# A nanobody against an Enterococcus transferase

The binder covers a surface of this Enterococcus transferase where strands and loops lie beside a helix, presenting aliphatic and aromatic side chains along with lysines. The structures are computed, and each effect on binding described here comes from a calculation on the interface rather than an experiment.

Target sequence: MGSSERIKIGNNVFIGMKSRILKGVHIGNNVVIGANSLVNKDVSDDCVVAGNLAKVIMSLDEYYKKINNMKNP

Starting nanobody: QWQLVESGGGLVQAGGSLRLSCTASGFTVAYQNMGWYRQTAGNEREWVALIIIFGKIHYADSVKGRFTISRDNAKNTVYLQMNSLKPEDTAVYYCTAIELEADGELKQYWGQGTPVTVSS

Computed backbone of the complex, before any changes:
Amino acid sequence: MGSSERIKIGNNVFIGMKSRILKGVHIGNNVVIGANSLVNKDVSDDCVVAGNLAKVIMSLDEYYKKINNMKNP
Amino acid sequence: QWQLVESGGGLVQAGGSLRLSCTASGFTVAYQNMGWYRQTAGNEREWVALIIIFGKIHYADSVKGRFTISRDNAKNTVYLQMNSLKPEDTAVYYCTAIELEADGELKQYWGQGTPVTVSS
Repeated sequence: MGSSERIKIGNNVFIGMKSRILKGVHIGNNVVIGANSLVNKDVSDDCVVAGNLAKVIMSLDEYYKKINNMKNP
Repeated sequence: QWQLVESGGGLVQAGGSLRLSCTASGFTVAYQNMGWYRQTAGNEREWVALIIIFGKIHYADSVKGRFTISRDNAKNTVYLQMNSLKPEDTAVYYCTAIELEADGELKQYWGQGTPVTVSS
């Protein structure tokens, strides 16, 4: 049986500007998708993905710490 | 081209209130990390407030309980409500946006700033 052609998106998902999610992809909960990204594979919970093609680049906790470091460089 | 324009600064007496506005163009504030920094003469910009992904809000200890950051998505605007102002809050206030780029790097955008003077 083939996978669903619907996009399924969990809770708390941020999709960066000009990004695309291909049909049949499932996005988990608490996911950040960077700008100009093409998501062609399922994305697990609690992570940050970016790129064309998108890959996991850090955990959500690591992303939070990276933002916090910009407060006082 | 992304632009951030601050307004609402001015002269206010200690104990007073001001509401700063930051209107964005070229992007939607609802989908960005947005925040406020301030800078006094001769010093580096210091963080004041940040609204980040999934609605988490953080304040610097010196303003917690007195300042509130919020956004109005219909007006594409972020606010900083400043209550119980002190002379120490005198600074130029800058709006900022933080974007995650496709290469995994963060890029920070700044407005031109709005000056706030709190008199004794």

Numbering is sequential along each chain and follows no antibody scheme. Every mutation is in the binder. Each variant is compared with the incumbent, the best design so far, which is initially the starting nanobody.

1. Does I98M, at a CDR3 residue resting on target Ile67 and Met70, make the association less stable? No, predicted stability is about the same. Met98 keeps only the Met70 contact, while binder Glu105 gains a salt bridge with target Lys66. These changes may offset each other, and Ile98 stays.

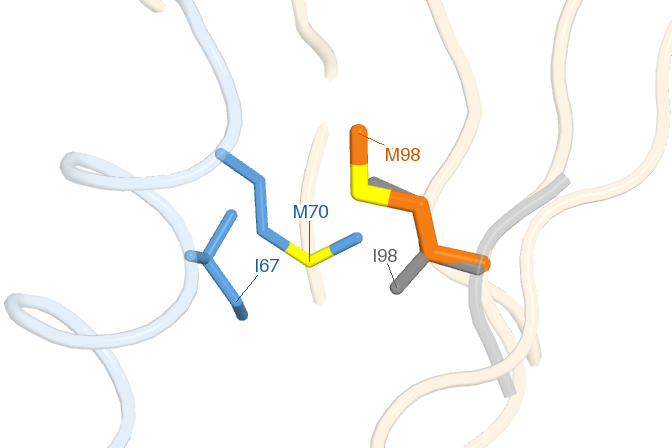
I98M beside target Ile67 and Met70, with the old side chain gray, the new one orange and target residues blue. The close-ups each come from a single predicted structure, whose polar contacts are dashed; the description keeps to bonds found in a majority of the models.

2. In CDR3, Leu100 touches target Gly34, Ile57 and Tyr63 and shares a backbone hydrogen bond with Ala35. What does L100Y do to binding? It weakens predicted binding. Tyrosine trades Gly34 for target Ala50 and Met58, and despite gains elsewhere, binder Ala102 loses its backbone bond to target Gly51. The larger ring may displace the loop.

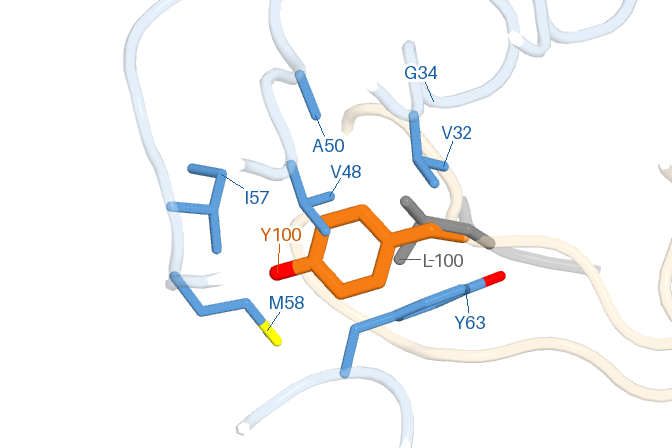
L100Y among target Gly34, Ala50, Ile57, Met58 and Tyr63.

3. Is I52V, which shortens a CDR2 side chain lying against target Tyr64, good or bad for binding? Neither, by prediction, so Ile52 remains. Valine still reaches Tyr64, suggesting that a smaller hydrophobic group can cover this ring adequately.

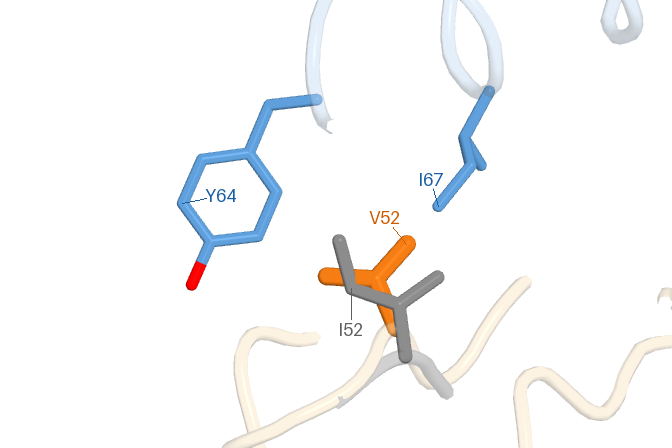
I52V near target Tyr64 and Ile67.

4. Assume I52E is introduced at that same contact with target Tyr64. Is binding predicted to drop? Yes, it is. Glutamate still touches the ring, but binder Lys56 no longer does. A carboxylate is probably costly to shield from water where isoleucine and valine both sit comfortably.

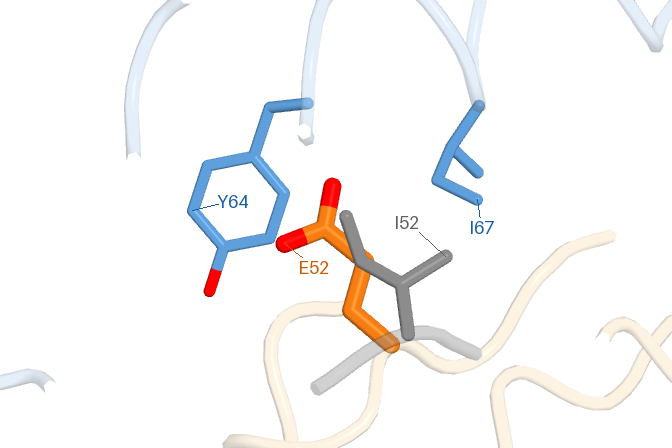
I52E with target Tyr64 and Ile67.

5. In CDR1, Asn33 hydrogen-bonds to target Tyr63. Does N33M make the association less stable? No, the modelled association becomes far more stable, and this variant is the new incumbent. Methionine gives up the hydrogen bond and lies against target Ile67, while binder Ile53 gains contacts with target Tyr64 and Ile67. Better hydrophobic coverage of the helix likely outweighs the lost bond.

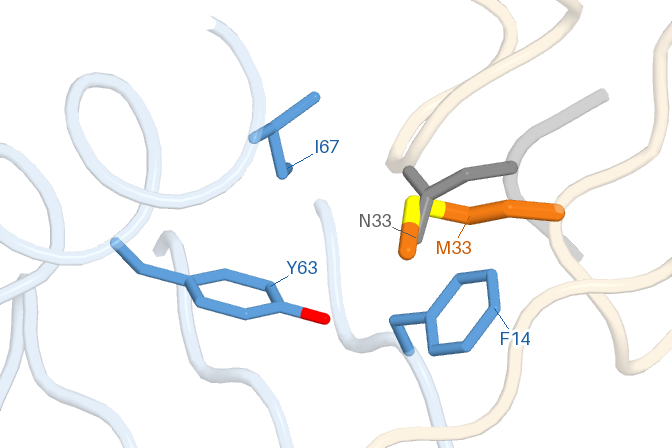
N33M beside target Phe14, Tyr63 and Ile67.

6. What does Q32W do to binding, given that this CDR1 glutamine only grazes target Phe14 and Met17? It is predicted to weaken binding. Tryptophan settles against Met17, but binder Phe54 loses contact with target Val31. The bulky indole may disturb the fit nearby.

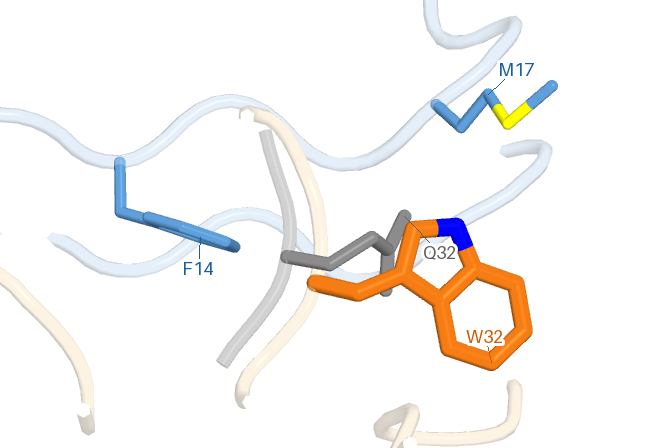
Q32W near target Phe14 and Met17.

7. In CDR2, Phe54 nestles among target Asn12, Val13, Phe14, Asn30, Val31, Val32 and Leu60. Is F54S good or bad for binding? Very bad, by prediction. The binder can no longer be placed reliably on the target, so its new contacts are unknown. Small, polar serine presumably cannot replace the ring as an anchor.

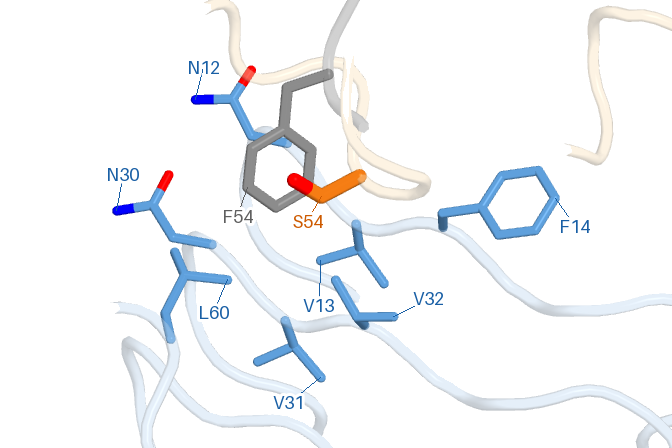
F54S amid target Asn12, Phe14, Asn30, Val32 and Leu60.

8. Suppose F27I is made where CDR1 leans on target Met17. Is binding predicted to drop? No, it is predicted to rise, and F27I joins N33M in the incumbent. Isoleucine keeps the Met17 contact. Its smaller hydrophobic side chain may fit more easily, though the local contacts do not explain the gain.

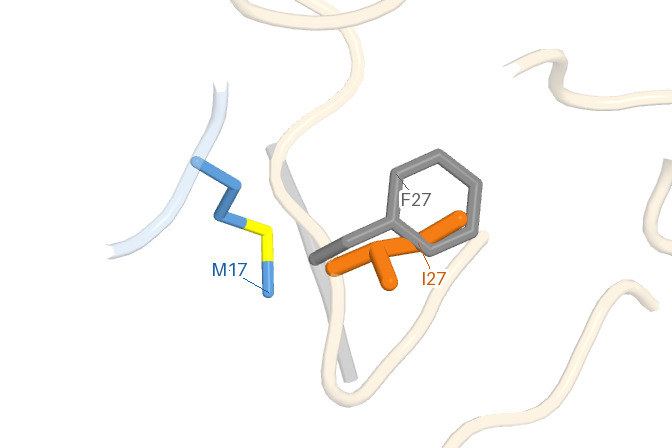
F27I next to target Met17.

9. Does F54Y, adding a hydroxyl to the ring seated by target Phe14, Val31 and Val32, make the association less stable? Yes, computed stability falls. Tyrosine hydrogen-bonds to the backbone of target Asn12 and Val31 but loses the packing against Val31 and Val32. The new bonds apparently fail to repay the cost of burying a polar group and shifting the ring.

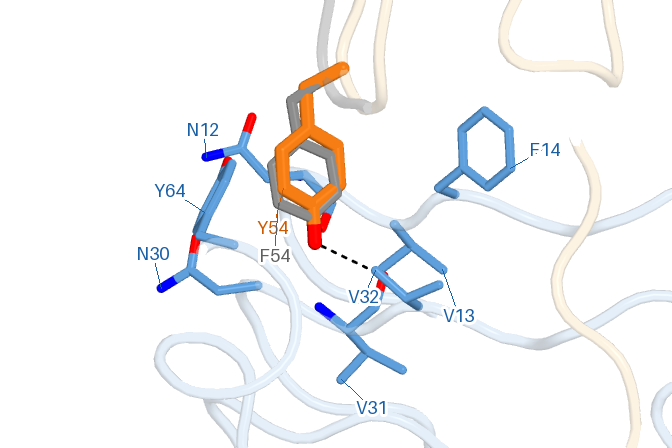
F54Y among target Asn12, Phe14, Val31 and Val32.

10. What does L100M do to binding, replacing the leucine that meets target Gly34, Ile57 and Tyr63? It greatly weakens predicted binding. Methionine reaches target Val48 but leaves Gly34, and binder Gly104 loses its backbone hydrogen bond to target Lys66, among other losses. The longer, unbranched chain may seat CDR3 less well.

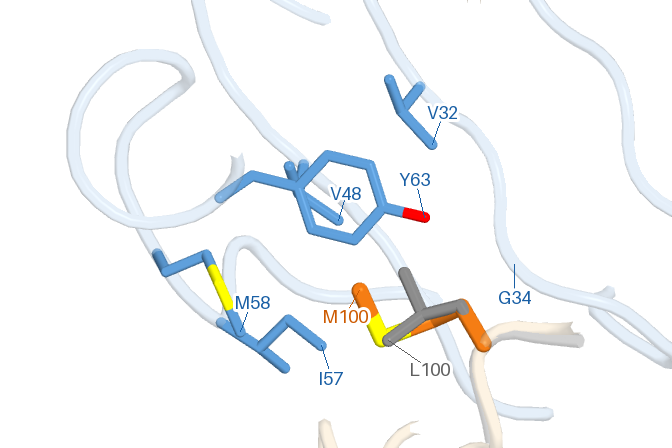
L100M with target Gly34, Val48, Ile57 and Tyr63.

11. Binder Gln32 still only brushes target Phe14 and Met17. Is Q32F good or bad for binding? Good, in the calculation, and the incumbent now carries F27I+Q32F+N33M. Phenylalanine rests on Met17 with no contacts lost elsewhere. Aromatic rings pair well with methionine, and this one probably fits where tryptophan is too large.

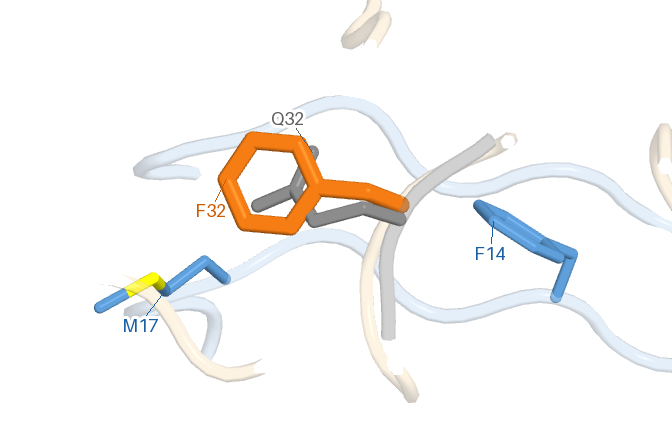
Q32F beside target Phe14 and Met17.

12. Assume Q108F is introduced at a CDR3 contact with target Met70. Is binding predicted to drop? No, it is predicted to stay level, and Gln108 is retained. The ring keeps the Met70 contact, and binder Met33 and Leu50 now reach that residue too. Binder His58, however, loses its hydrogen bond to target Lys71, so the changes may cancel.

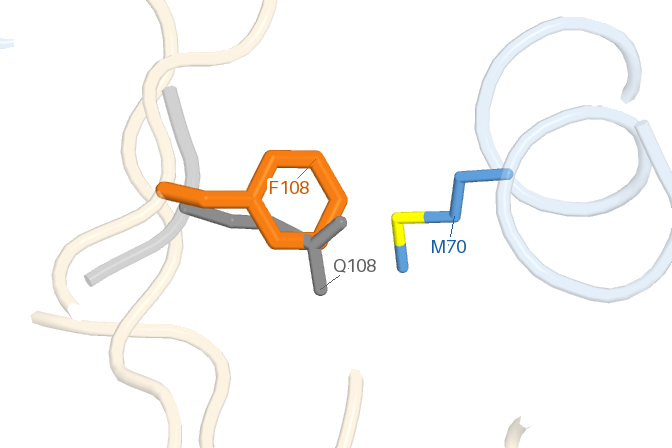
Q108F next to target Met70.

13. Does H58V, removing the CDR2 histidine that hydrogen-bonds to target Lys71, make the association less stable? No, modelled stability hardly changes, and the incumbent stands. Valine cannot form that bond and scarcely reaches the lysine. The bond is probably worth little, perhaps because water can substitute.

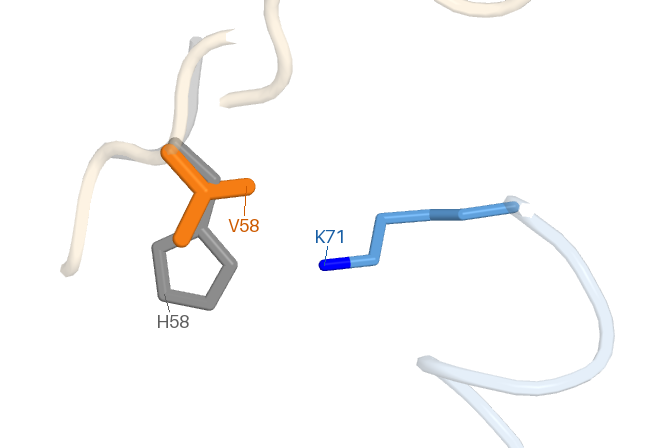
H58V near target Lys71.

14. What does Y31H do to binding, at a CDR1 tyrosine now lying against target Met17? Nothing notable: predicted binding holds steady, and Tyr31 stays. Histidine keeps that contact and adds a hydrogen bond to the backbone of target Ile15, which may merely replace a bond to water.

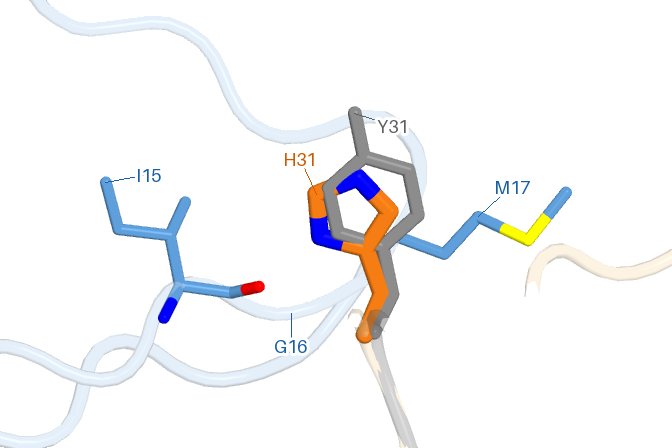
Y31H alongside target Ile15, Gly16 and Met17.

15. Is L100V, shortening the side chain that touches target Gly34, Ile57 and Tyr63, good or bad for binding? Bad, according to the prediction. Valine keeps the backbone bond with target Ala35 and picks up Val32, but loses Ile57. It seems too short to span the site as leucine does.

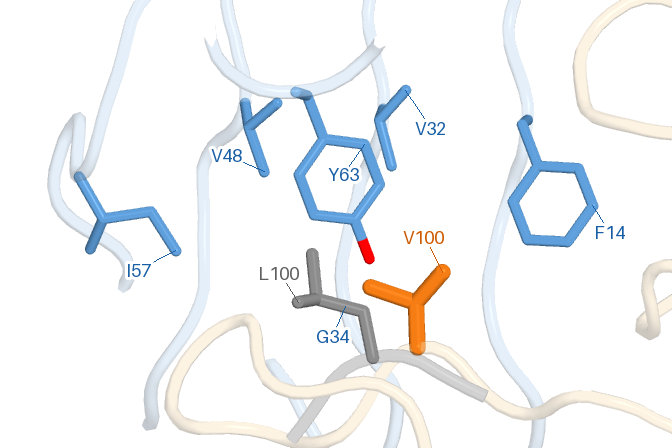
L100V among target Val32, Gly34, Ile57 and Tyr63.

16. In CDR2, Ile53 bridges target Phe14 and Val32 on the strands and Tyr63, Tyr64 and Ile67 on the helix. If I53T is introduced, is binding predicted to drop? Yes, it is expected to fall. Threonine loses Tyr64 and Ile67, suggesting that the bridge needs a larger, fully nonpolar side chain.

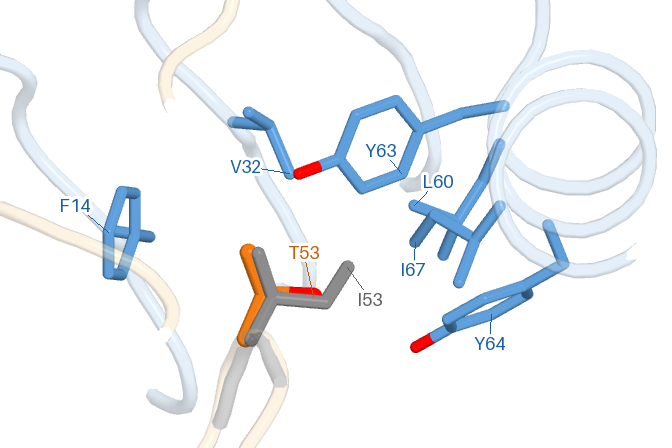
I53T with target Phe14, Val32, Tyr63, Tyr64 and Ile67.

17. Does G104V, at a CDR3 glycine whose backbone hydrogen-bonds to target Lys66, make the association less stable? Yes, the predicted association is less stable. Valine keeps that bond and reaches target Ile57 and Met58, but binder Glu105 loses its salt bridge with Lys66. Glycine may permit a loop shape that valine strains.

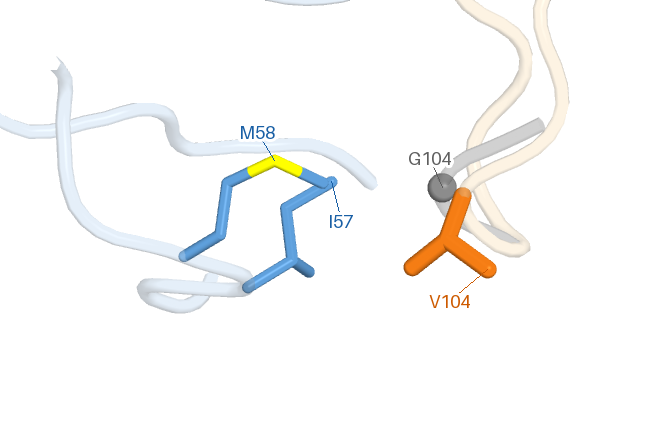
G104V beside target Ile57 and Met58.

18. What does H58R do to binding, replacing the histidine that hydrogen-bonds to target Lys71? Computed binding holds steady, and His58 remains. Arginine brings a positive charge close to the lysine. Both side chains are flexible, and surrounding water may soften their repulsion.

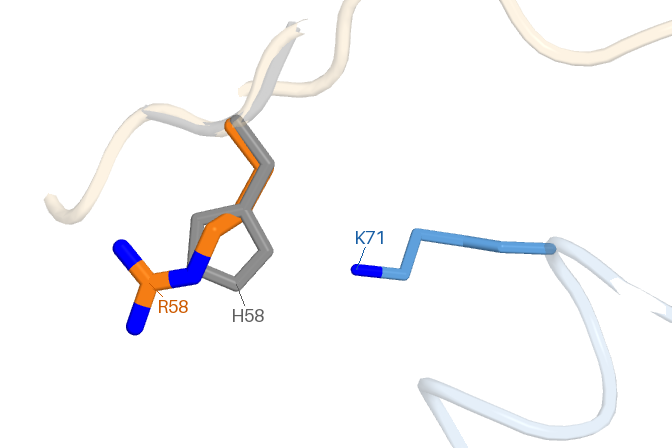
H58R next to target Lys71.

19. With Phe32 now in the binder, Leu100 still contacts target Gly34, Ile57 and Tyr63. Is L100M good or bad for binding in this setting? Bad, though the predicted loss is smaller than before. Methionine adds target Val48 and this time keeps Gly34, which may soften the penalty, but binder Glu99 again loses contact with target Ala35. Leucine's branched shape still seems the better fit.

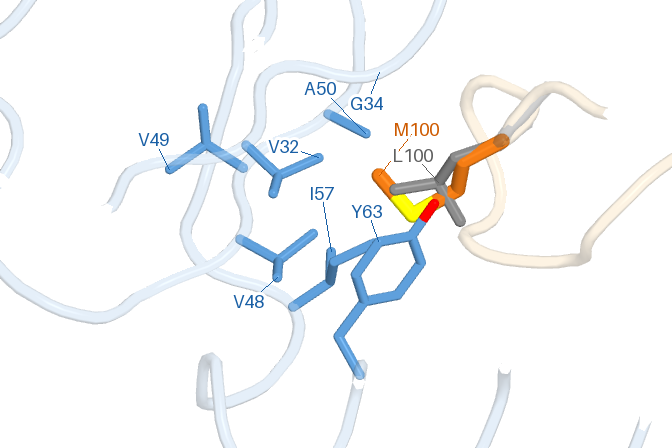
L100M amid target Gly34, Val48, Ala50, Ile57 and Tyr63.

The best design of the series carries F27I+Q32F+N33M. It is predicted to bind far better than the starting nanobody, and its interface is modelled with confidence.

Final sequence: QWQLVESGGGLVQAGGSLRLSCTASGITVAYFMMGWYRQTAGNEREWVALIIIFGKIHYADSVKGRFTISRDNAKNTVYLQMNSLKPEDTAVYYCTAIELEADGELKQYWGQGTPVTVSS

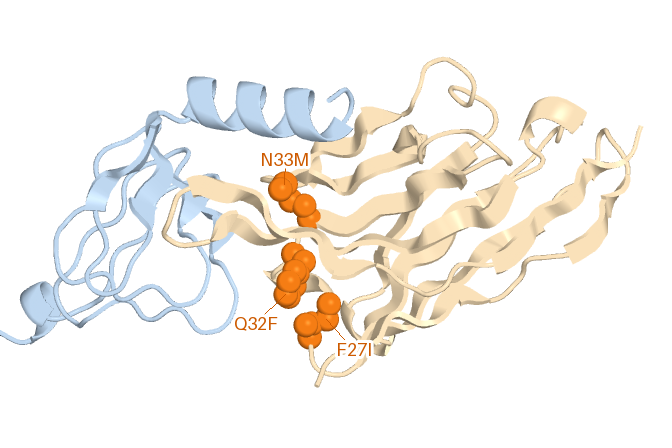
The whole final complex, with the target pale blue, the binder pale orange and the side chains of F27I+Q32F+N33M as orange spheres.

Against this target, the predictions favor hydrophobic side chains of closely matched size. Binder Phe54, Ile53 and Leu100 appear to carry the core: a plain phenyl ring against the target's strands, a nonpolar bridge to its helix, and a leucine spanning target Gly34, Ile57 and Tyr63. In CDR1, methionine at position 33, against target Ile67, brings the largest predicted gain, while isoleucine at 27 and phenylalanine at 32 suit target Met17. Glycine is preferred to valine at binder position 104. Binder positions 31, 58, 98 and 108 tolerate the replacements tried, and 52 accepts either isoleucine or valine.

The predictions disfavor a negative charge at binder position 52, polar replacements at 53 or 54, tryptophan at 32, and a longer, shorter or aromatic substitute for Leu100. An added contact or hydrogen bond seems to help little when it disturbs the fit around it.